# Nanobody substitutions against a DUF4279 domain-containing protein

The nanobody covered a surface of its target, a DUF4279 domain-containing protein, made of β-strands, an adjoining loop and parts of nearby helices. This surface mixed charged and hydrophobic side chains with exposed backbone. All structures and effects on binding were computed by a predictive model, and none was measured.

Target sequence: MKKDEQIVEIKFFDFEISHQSISKTLDIEPTGFWKKGETYTVGPIGKEKALIRNNSYWGFGVSRITNNSIGELIKEFIETIVTPRINEIKSISDKCHAEFGVVQYVYEGVNPGLHLNKNQIEILNKCGLSLDIDFYVLQEE

Starting nanobody: QVQLVESGGGLVQAGGSLRLSCAASGSEYILYVMGWYRQAPGKQRELVAAINLYGQERYADSVKGRFTLSRDNAKNTVYLQMNSLKPEDTAVYYCNVQILGNYWGQGTQVTVSS

The two are predicted to dock like this:
């Protein structure tokens, strides 16, 4: 049986500063990024379409495959990555769209839900981070 | 708990080449970002190169065009090809994995003689 895949991340969009400046400010190398105007390809093999990135993107996240609660990963990510960088994140988020992202791919049955406590919400708010949640309930083939 | 095994390094004359490698094991996390930092005596540790799972690369300005970072995802191994080496490249080179915090190799000495 497949275990759930969990992703927790911080993401910035539509910034005018360089990607290098974000990485230096946070002392983090991004797990993904793109530049505004960059061409990219979507769609199935043999039917690909070329599109253009309408915004800039810088993201850093962690991913694991586990039976543990995503709440544990959220807690560890906030404590280790976000809390030490509240001022730095805020300095970036004041000038762009910024998100705290939670993604879970659920392969068995029940949507586990999501809980953030008051302190976690306060930290995200101090950072200027909105919350973006993507839960996918999938079936084994 | 991530384990990093570095190899390569050594003494080389200016203009020469070296290839460093670093294999990662033991992590429950997907290793999105791997790379190399270096530290010369009396200086701060600095990024040399980083690469993610999608092949996106970043290089320090001082090494662009001379150093090439590559990745073998099947082996969780990164390689740093260092060409046109200069005495200024002399440093201890550290393998790095970035997940919840930074994990470091023990370091390998690179010495470039003039």
């Amino acid at each position: 049986m497949k275990k759930d895949e969990q992703i927790v991340e911080i993401k910035f969009f539509d910034f005018e500063i360089s990607h290098q400046s974000i990485s230096k400010t946070l002392d983090i190398e991004p797990t993904g990024f793109w530049k505004k105007g960059e061409t990219y390809t979507v769609g199935p093999i043999g039917k690909e379409k070329a599109l253009i990135r309408n915004n800039s993107y810088w993201g850093f996240g962690v991913s694991r495959i586990t039976n543990n609660s995503i709440g544990e990963l959220i807690k560890e990510f906030i404590e280790t990555i976000v809390t030490p960088r509240i001022n730095e994140i805020k300095s970036i988020s004041d000038k762009c769209h910024a998100e705290f992202g939670v993604v879970q791919y659920v392969y068995e049955g029940v949507n586990p839900g999501l809980h953030l406590n008051k302190n976690q919400i306060e930290i995200l708010n101090k950072c200027g981070l909105s919350l973006d949640i993507d839960f996918y309930v999938l079936q084994e083939e | 708990q991530v384990q990093l095994v570095e190899s390569g390094g050594g003494l080389v004359q200016a203009g020469g080449s070296l290839r460093l490698s670093c294999a990662a094991s033991g992590s429950e996390y997907i290793l999105y970002v791997m790379g190399w930092y270096r530290q010369a005596p009396g200086k701060q540790r600095e990024l040399v190169a980083a690469i993610n799972l999608y092949g996106q690369e970043r290089y320090a300005d001082s090494v662009k065009g001379r150093f090439t970072l590559s990745r073998d995802n099947a082996k969780n191994t990164v390689y740093l090809q260092m060409n046109s080496l200069k005495p200024e490249d002399t440093a201890v080179y550290y393998c790095n994995v970035q997940i919840l915090g930074n994990y470091w190799g023990q370091g390998t000495q690179v010495t470039v003689s003039s």

Residues are numbered sequentially along each chain, not by an antibody scheme. Target residues are always labelled as such, and all others belong to the nanobody, whose binding loops are CDR1, CDR2 and CDR3. Each design was made from, and compared with, the best one so far, called the template.

## 1. p.Arg58Lys and p.Leu100Asp

Arg58 in CDR2 formed a salt bridge with target Glu29, and Leu100 in CDR3 lay against target Val62, Glu76 and Phe77. Replacing both was predicted to be strongly deleterious. The nanobody could not be placed reliably, possibly because a short, acidic aspartate suited neither the hydrophobic patch nor the glutamate beside it.

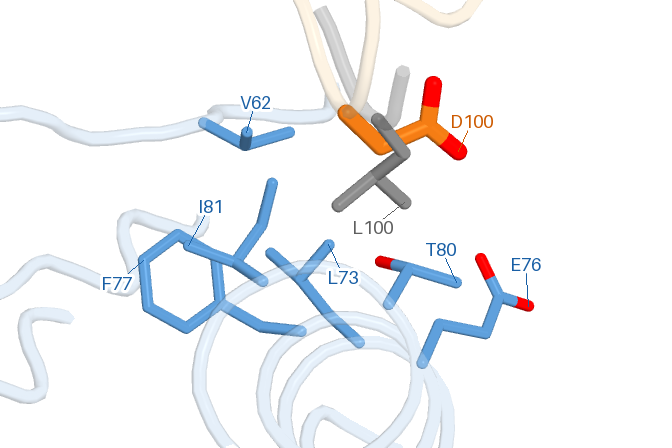
Close-up of p.Leu100Asp, with the old side chain gray, the new one orange and target residues, including Val62, Glu76 and Phe77, blue. These views use one predicted model apiece and draw its polar contacts as dashes; the discussion ignores those that don't recur across predictions.

## 2. p.Tyr32Asn

Tyr32 in CDR1 rested against target Thr31 and Ser63. With asparagine there, the design came out far ahead in the prediction and became the template. Asn32 kept only the contact with target Thr31, which Asn52 now also packed against. The smaller side chain may have let CDR2 settle closer to that strand.

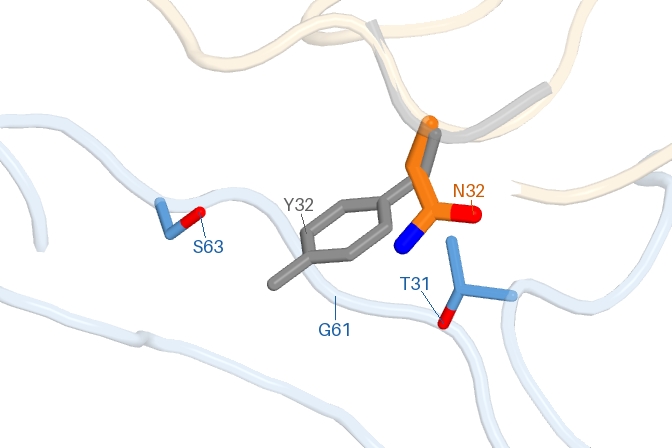
The p.Tyr32Asn substitution beside target Thr31, Gly61 and Ser63.

## 3. p.Tyr29Leu

Tyr29 in CDR1 touched target Arg64 and Leu73 and hydrogen-bonded to target Glu76. Leucine was predicted to be deleterious. It retained only the contact with target Arg64, and neighbouring Glu28 lost its salt bridge to that residue. Leucine probably lacked the reach to span strand and helix.

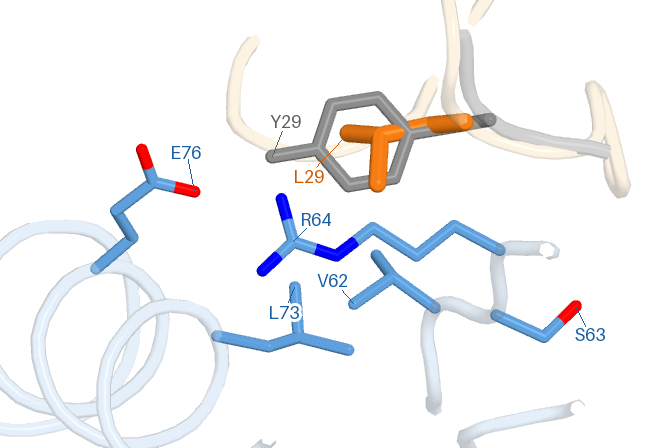
The p.Tyr29Leu substitution with target Arg64, Leu73 and Glu76.

## 4. p.Gln56Asn

Gln56 in CDR2 leaned on target Phe33 and hydrogen-bonded to its backbone. The asparagine design came out behind in the prediction. Asn56 still touched target Phe33, but the hydrogen bond disappeared, as did the packing of Asn52 against target Thr31. One methylene shorter, the side chain probably could not bring its amide to the backbone.

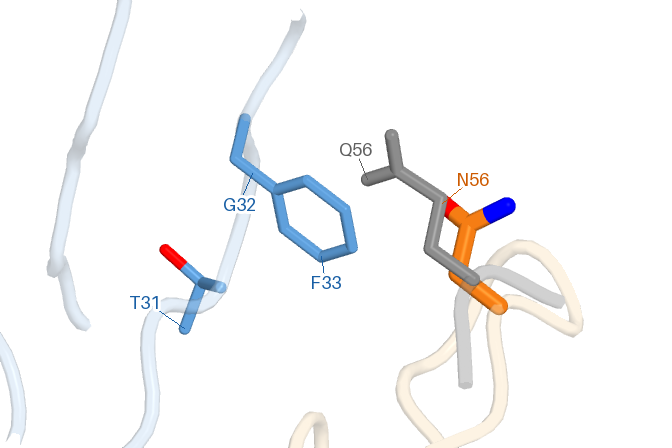
The p.Gln56Asn substitution next to target Thr31, Gly32 and Phe33.

## 5. p.Tyr29Ile and p.Leu100Ala

Both original residues reached the same helix: Tyr29 at target Leu73 and Glu76, and Leu100 at target Glu76 and Phe77. This design fell far behind in the prediction and had no dependable binding orientation. Shrinking both side chains may have left the hydrophobic patch poorly covered, although their effects could not be separated.

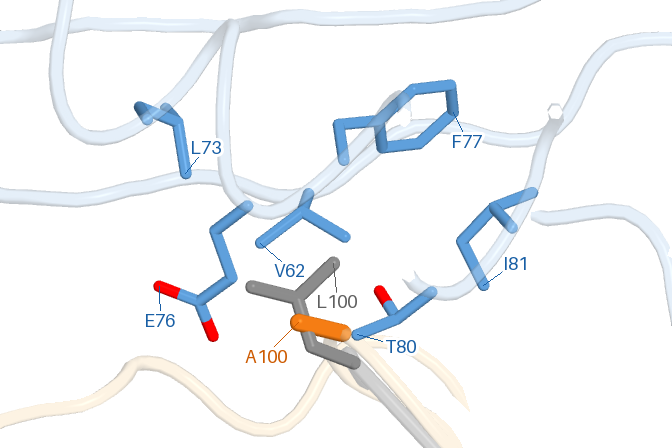
The p.Leu100Ala substitution facing target Val62, Glu76 and Phe77.

## 6. p.Glu28Ser and p.Tyr29Arg

Glu28 in CDR1 made a salt bridge with target Arg64, against which Tyr29 also lay. Together the substitutions were predicted to be strongly deleterious, and the modelled complex was too uncertain to assign contacts. Removing a negative charge and adding a positive one beside that arginine plausibly turned attraction into repulsion.

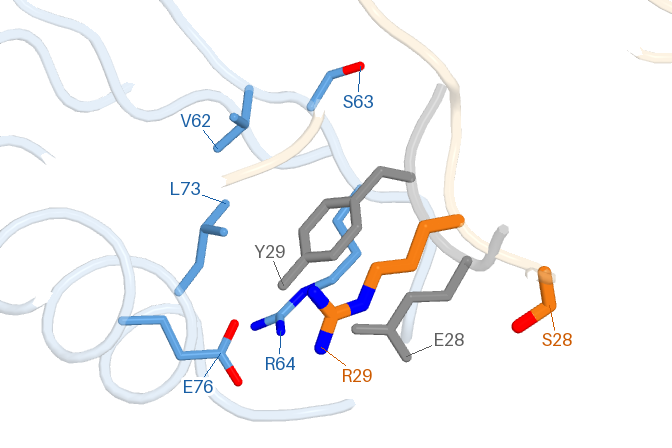
The p.Glu28Ser and p.Tyr29Arg substitutions near target Arg64, Leu73 and Glu76.

## 7. p.Ala50Pro and p.Arg58Lys

Ala50 in CDR2 touched target Glu29, while Arg58 formed a salt bridge with that glutamate and contacted target Gln20. The pair was predicted to be neutral, so the template stayed. Pro50 kept the contact with target Glu29 and framework Leu47 gained one, while Lys58 lay against target Phe33 instead. Either the salt bridge mattered little or the new packing offset its loss.

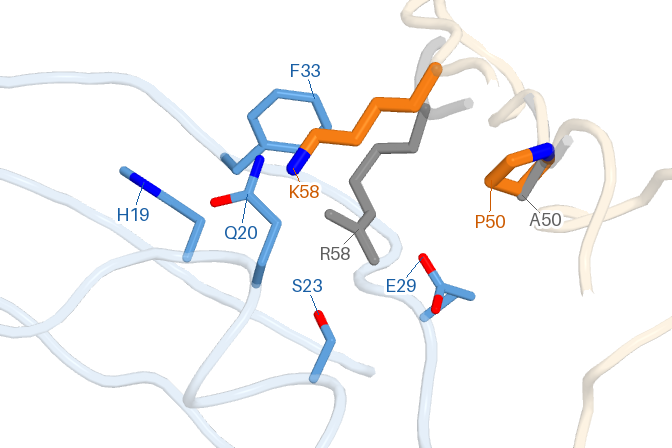
The p.Ala50Pro and p.Arg58Lys substitutions with target Gln20, Glu29 and Phe33.

## 8. p.Gln56Glu

The template's Gln56 was hydrogen-bonded to the backbone of target Phe33. Glutamate put the design far behind in the prediction. Glu56 stayed against that residue without the bond, and Asn52 no longer packed against target Thr31. Glutamate resembles glutamine in shape but is charged and normally cannot donate a hydrogen bond, which suggested that this site needed a neutral donor.

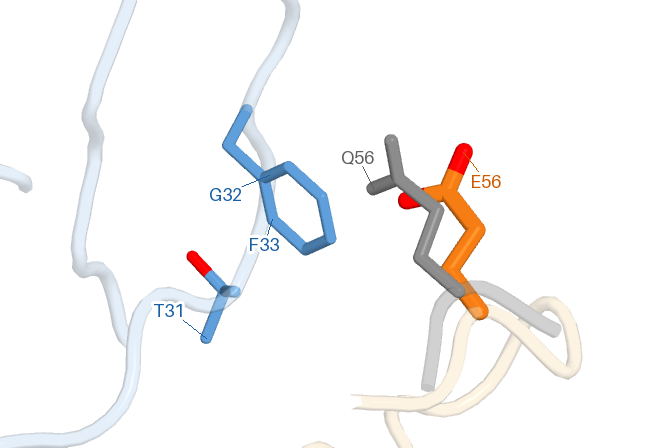
The p.Gln56Glu substitution alongside target Thr31, Gly32 and Phe33.

## 9. p.Leu31Phe and p.Ala50Pro

Leu31 in CDR1 had no consistent contact with the target, and Ala50 touched target Glu29. The combination was predicted to be beneficial, and both substitutions entered the template. Phe31 likewise found no lasting partner, and Pro50 kept the alanine's contact. Packing was added between Glu28 and target Arg64, and between Leu47 and target Glu29. A change in loop shape or rigidity could have been responsible, but neither substitution could be credited alone.

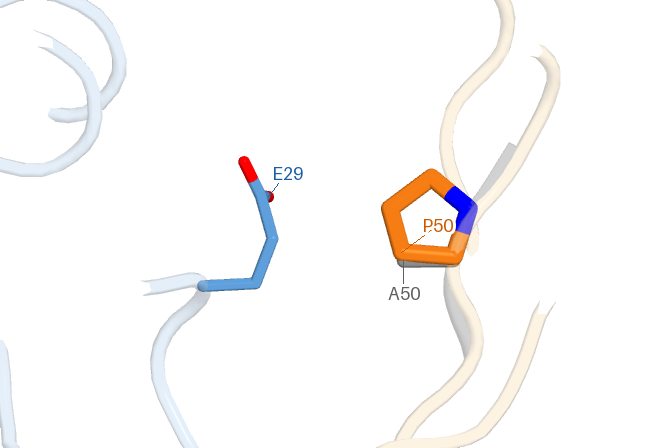
The p.Ala50Pro substitution beside target Glu29.

## 10. p.Glu28Arg and p.Leu100Lys

Glu28 paired with target Arg64, and Leu100 now sat among target Val62, Glu76, Phe77, Thr80 and Ile81. Introducing two basic residues was predicted to be strongly deleterious, with no reliable placement of the nanobody. Arg28 may have repelled target Arg64, and the charge of Lys100 may have been costly to bury.

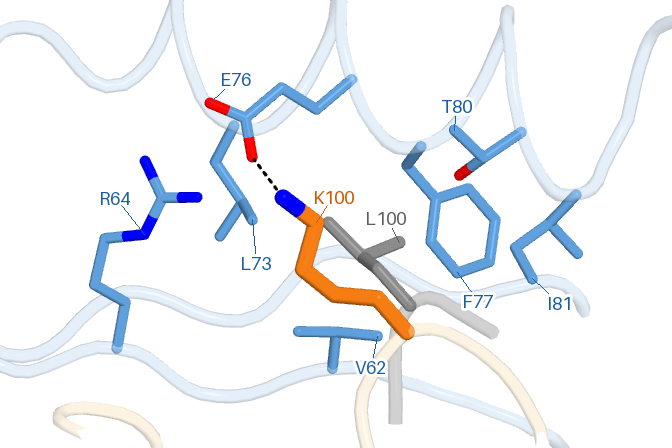
The p.Leu100Lys substitution among target Val62, Glu76, Phe77, Thr80 and Ile81.

## 11. p.Tyr29Met and p.Arg58Tyr

In this template Tyr29 contacted target Val62, Arg64 and Leu73, and Arg58 formed its salt bridge with target Glu29. The design came out level in the prediction and was not carried forward. Met29 still reached target Arg64 and Leu73, while Tyr58 lay against target Phe33. A long, flexible methionine apparently covered much of the tyrosine's role, unless a gain at one position masked a loss at the other.

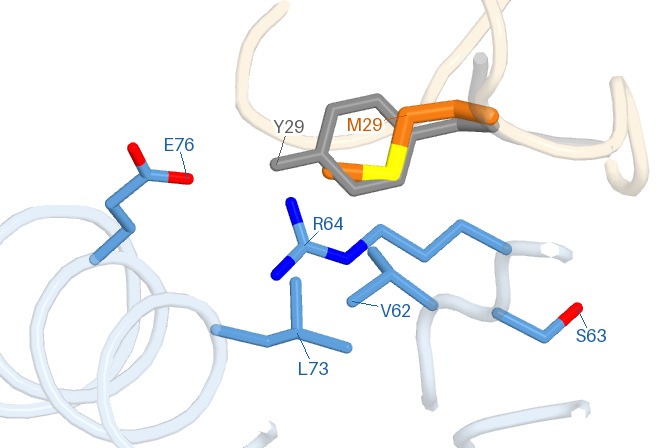
The p.Tyr29Met substitution with target Val62, Arg64 and Leu73.

## 12. p.Asn52Tyr and p.Tyr54Arg

In CDR2, Asn52 hydrogen-bonded to the backbone of target Thr31, a residue that Tyr54 only grazed. The design came out far behind in the prediction, and the nanobody shifted position. Tyr52 spread from target Thr31 to target Phe33, Arg54 formed a salt bridge with target Glu9, and both Leu53 and Arg54 made backbone hydrogen bonds with target Thr31. These gains seemingly did not repay the loss of the Asn52 bond and of some packing by Tyr29, Ile30 and Val33.

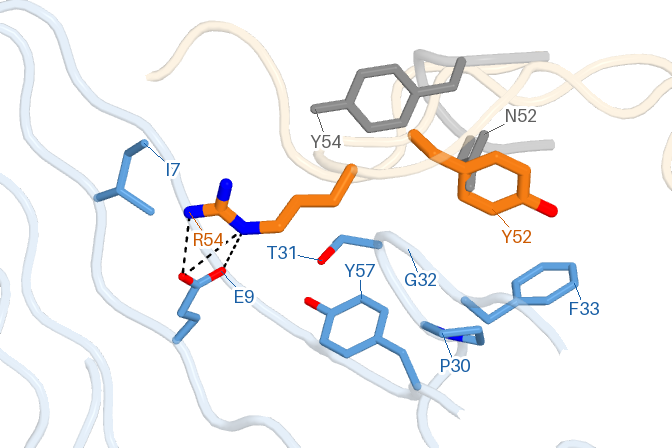
The p.Asn52Tyr and p.Tyr54Arg substitutions with target Glu9, Thr31, Phe33 and Tyr57.

## 13. p.Ile30Leu and p.Leu100Ile

Ile30 in CDR1 packed against target Ser63 and shared a backbone hydrogen bond with it, while Leu100 filled the patch between strand and helix. Swapping these isomers was predicted to be deleterious. Leu30 kept only the backbone bond, and Ile100 no longer reached target Phe77 or Ile81. With hydrophobicity nearly unchanged, side-chain branching at one or both positions was the likely cause.

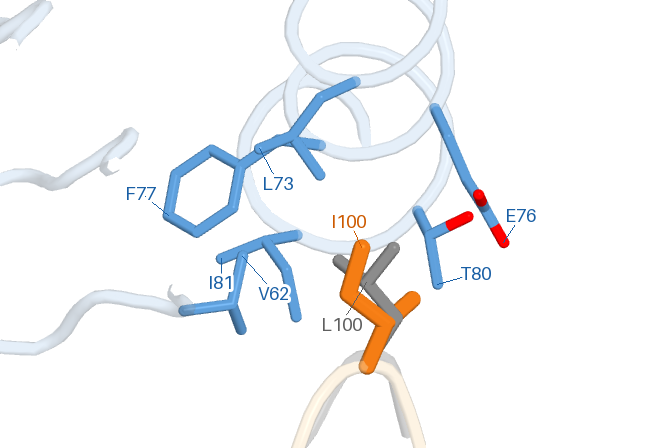
The p.Leu100Ile substitution near target Val62, Phe77 and Ile81.

## 14. p.Tyr29Gln and p.Ile30Leu

Tyr29 lay across target Val62, Arg64 and Leu73, with Ile30 beside it on target Ser63. The prediction left this design far behind, without a trustworthy bound arrangement. Polar glutamine may have been a poor cover for the nonpolar surface under the tyrosine, though Leu30 could have contributed.

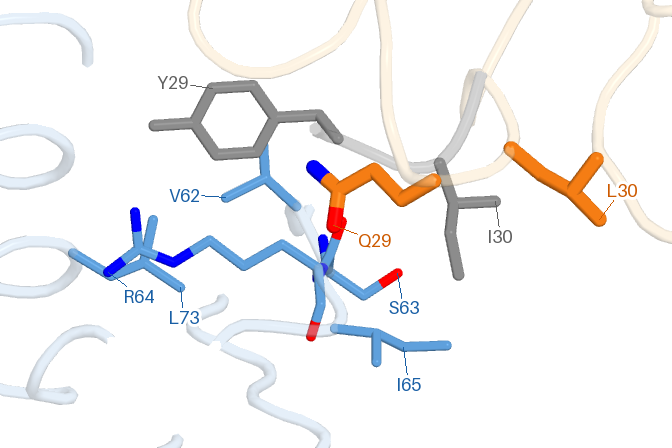
The p.Tyr29Gln and p.Ile30Leu variant laid onto the template's pose, with target Val62, Ser63, Arg64 and Leu73.

## 15. p.Asn52Ser and p.Gly101Asn

Asn52 both touched and hydrogen-bonded to target Thr31, whereas Gly101 in CDR3 merely brushed target Thr80 and Ile81. The substitutions were predicted to be deleterious. Ser52 hardly reached target Thr31, and Asn101 only skimmed target Thr80. Val33 also lost contact with target Glu29, and Leu100 with target Ile81. Serine may have been too short to keep the hydrogen bond, but its effect was not isolated.

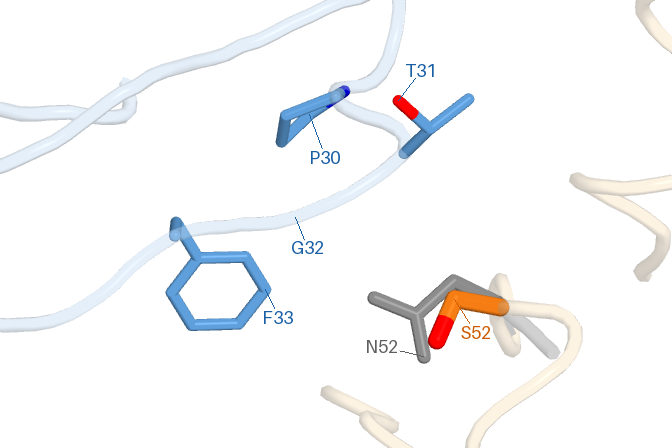
The p.Asn52Ser substitution beside target Pro30, Thr31, Gly32 and Phe33.

## 16. p.Glu57Thr and p.Gly101Ile

Glu57 in CDR2 had no stable partner on the target, and Gly101 lay at the fringe of target Thr80 and Ile81. This design came out ahead in the prediction and became the template. Neither new residue made a persistent contact. Glu28 gained a hydrogen bond to target Thr66, while Gln98 lost its packing against target Glu29, and Leu100 lost target Thr80 and Ile81. The contacts did not explain the improvement.

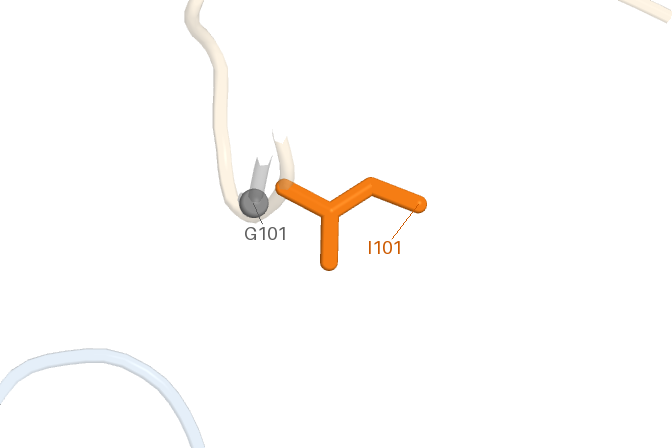
The p.Gly101Ile substitution, with no target residue close enough to be drawn.

## 17. p.Ile30Arg

Ile30 met target Ser63 through both packing and a backbone hydrogen bond. Arginine was predicted to be neutral and was not retained. Arg30 kept the backbone bond and exchanged the packing for a salt bridge with target Glu5, while Glu28 lost its bond to target Thr66. The gains and losses probably cancelled.

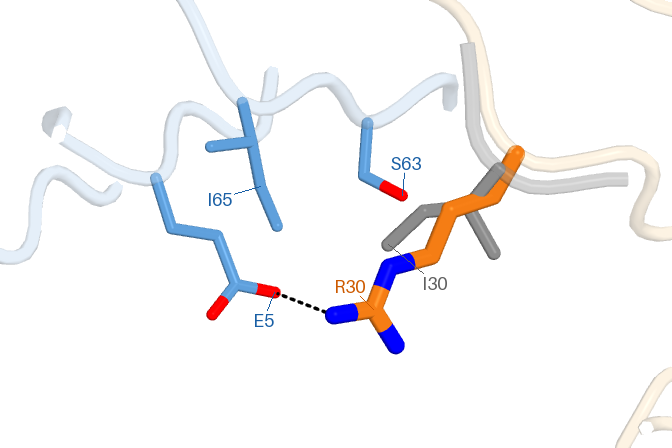
The p.Ile30Arg substitution with target Glu5, Ser63 and Ile65.

## 18. p.Asn32Tyr and p.Gln56Glu

Asn32 touched target Thr31, and Gln56 bonded to the backbone of target Phe33. The design came out behind in the prediction. The restored Tyr32 reached target Ser63 again, but Glu56 lacked the hydrogen bond and Asn52 lost its packing against target Thr31. Gln98 replaced Val33 in packing against target Glu29. Designs 2 and 8 suggested that both substitutions were unfavorable, although the contacts did not explain why this penalty was milder than that of p.Gln56Glu alone.

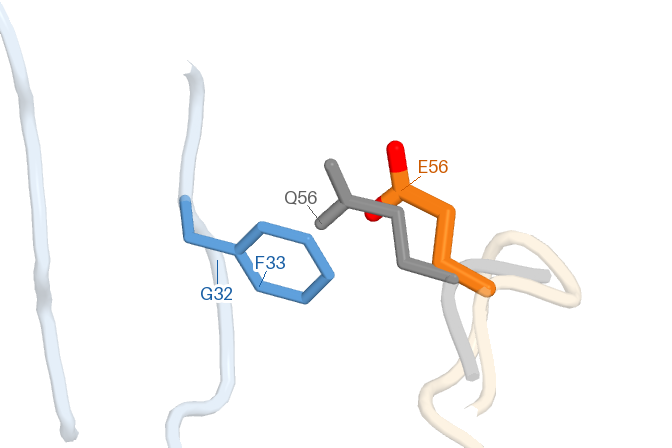
The p.Gln56Glu substitution next to target Gly32 and Phe33.

## The final nanobody

Design 16 was the best overall. It carried p.Leu31Phe, p.Tyr32Asn, p.Ala50Pro, p.Glu57Thr and p.Gly101Ile, and came out far ahead of the starting nanobody in the prediction, with a confidently modelled interface.

Final sequence: QVQLVESGGGLVQAGGSLRLSCAASGSEYIFNVMGWYRQAPGKQRELVAPINLYGQTRYADSVKGRFTLSRDNAKNTVYLQMNSLKPEDTAVYYCNVQILINYWGQGTQVTVSS

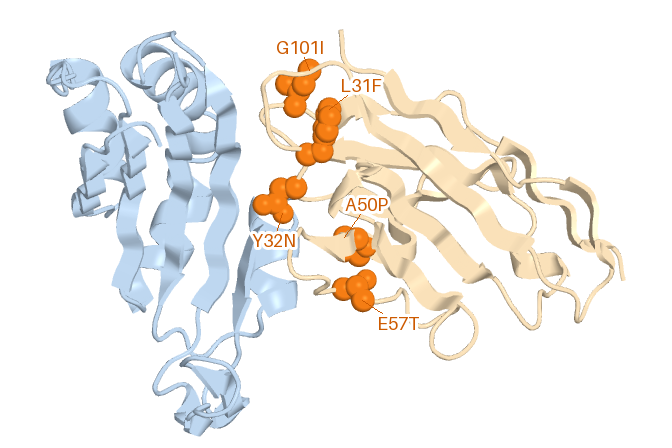
The whole final complex, with the target pale blue, the nanobody pale orange and the side chains that differ from the start as orange spheres.

## What the predictions favored

In CDR1, the predictions favored an acidic Glu28 opposite target Arg64 and a long, largely nonpolar residue at position 29 that reached target Leu73. Tyrosine served there, and methionine was tolerated alongside p.Arg58Tyr. Position 30 bonded to target Ser63 through its backbone and accepted isoleucine or arginine. At position 32, the smaller asparagine was much preferred to tyrosine.

In CDR2, the amides of Asn52 and Gln56 were favored for bonding to the backbone of target Thr31 and Phe33. Position 58 appeared more permissive, since lysine and tyrosine each occurred in a neutral pair. In CDR3, leucine was favored at position 100, against target Val62 and Phe77. Gln98, which bonded to the backbone of target Glu29, was never varied. Phe31 with Pro50, and Thr57 with Ile101, were predicted to help as pairs, perhaps indirectly.

The predictions argued against shortening Gln56 or making it acidic, and against leucine at position 29. On the weaker evidence of paired substitutions, they also disfavored positive charge beside target Arg64, isoleucine or glutamine at position 29, a larger or smaller residue at position 52, and a charged, small or β-branched residue at position 100.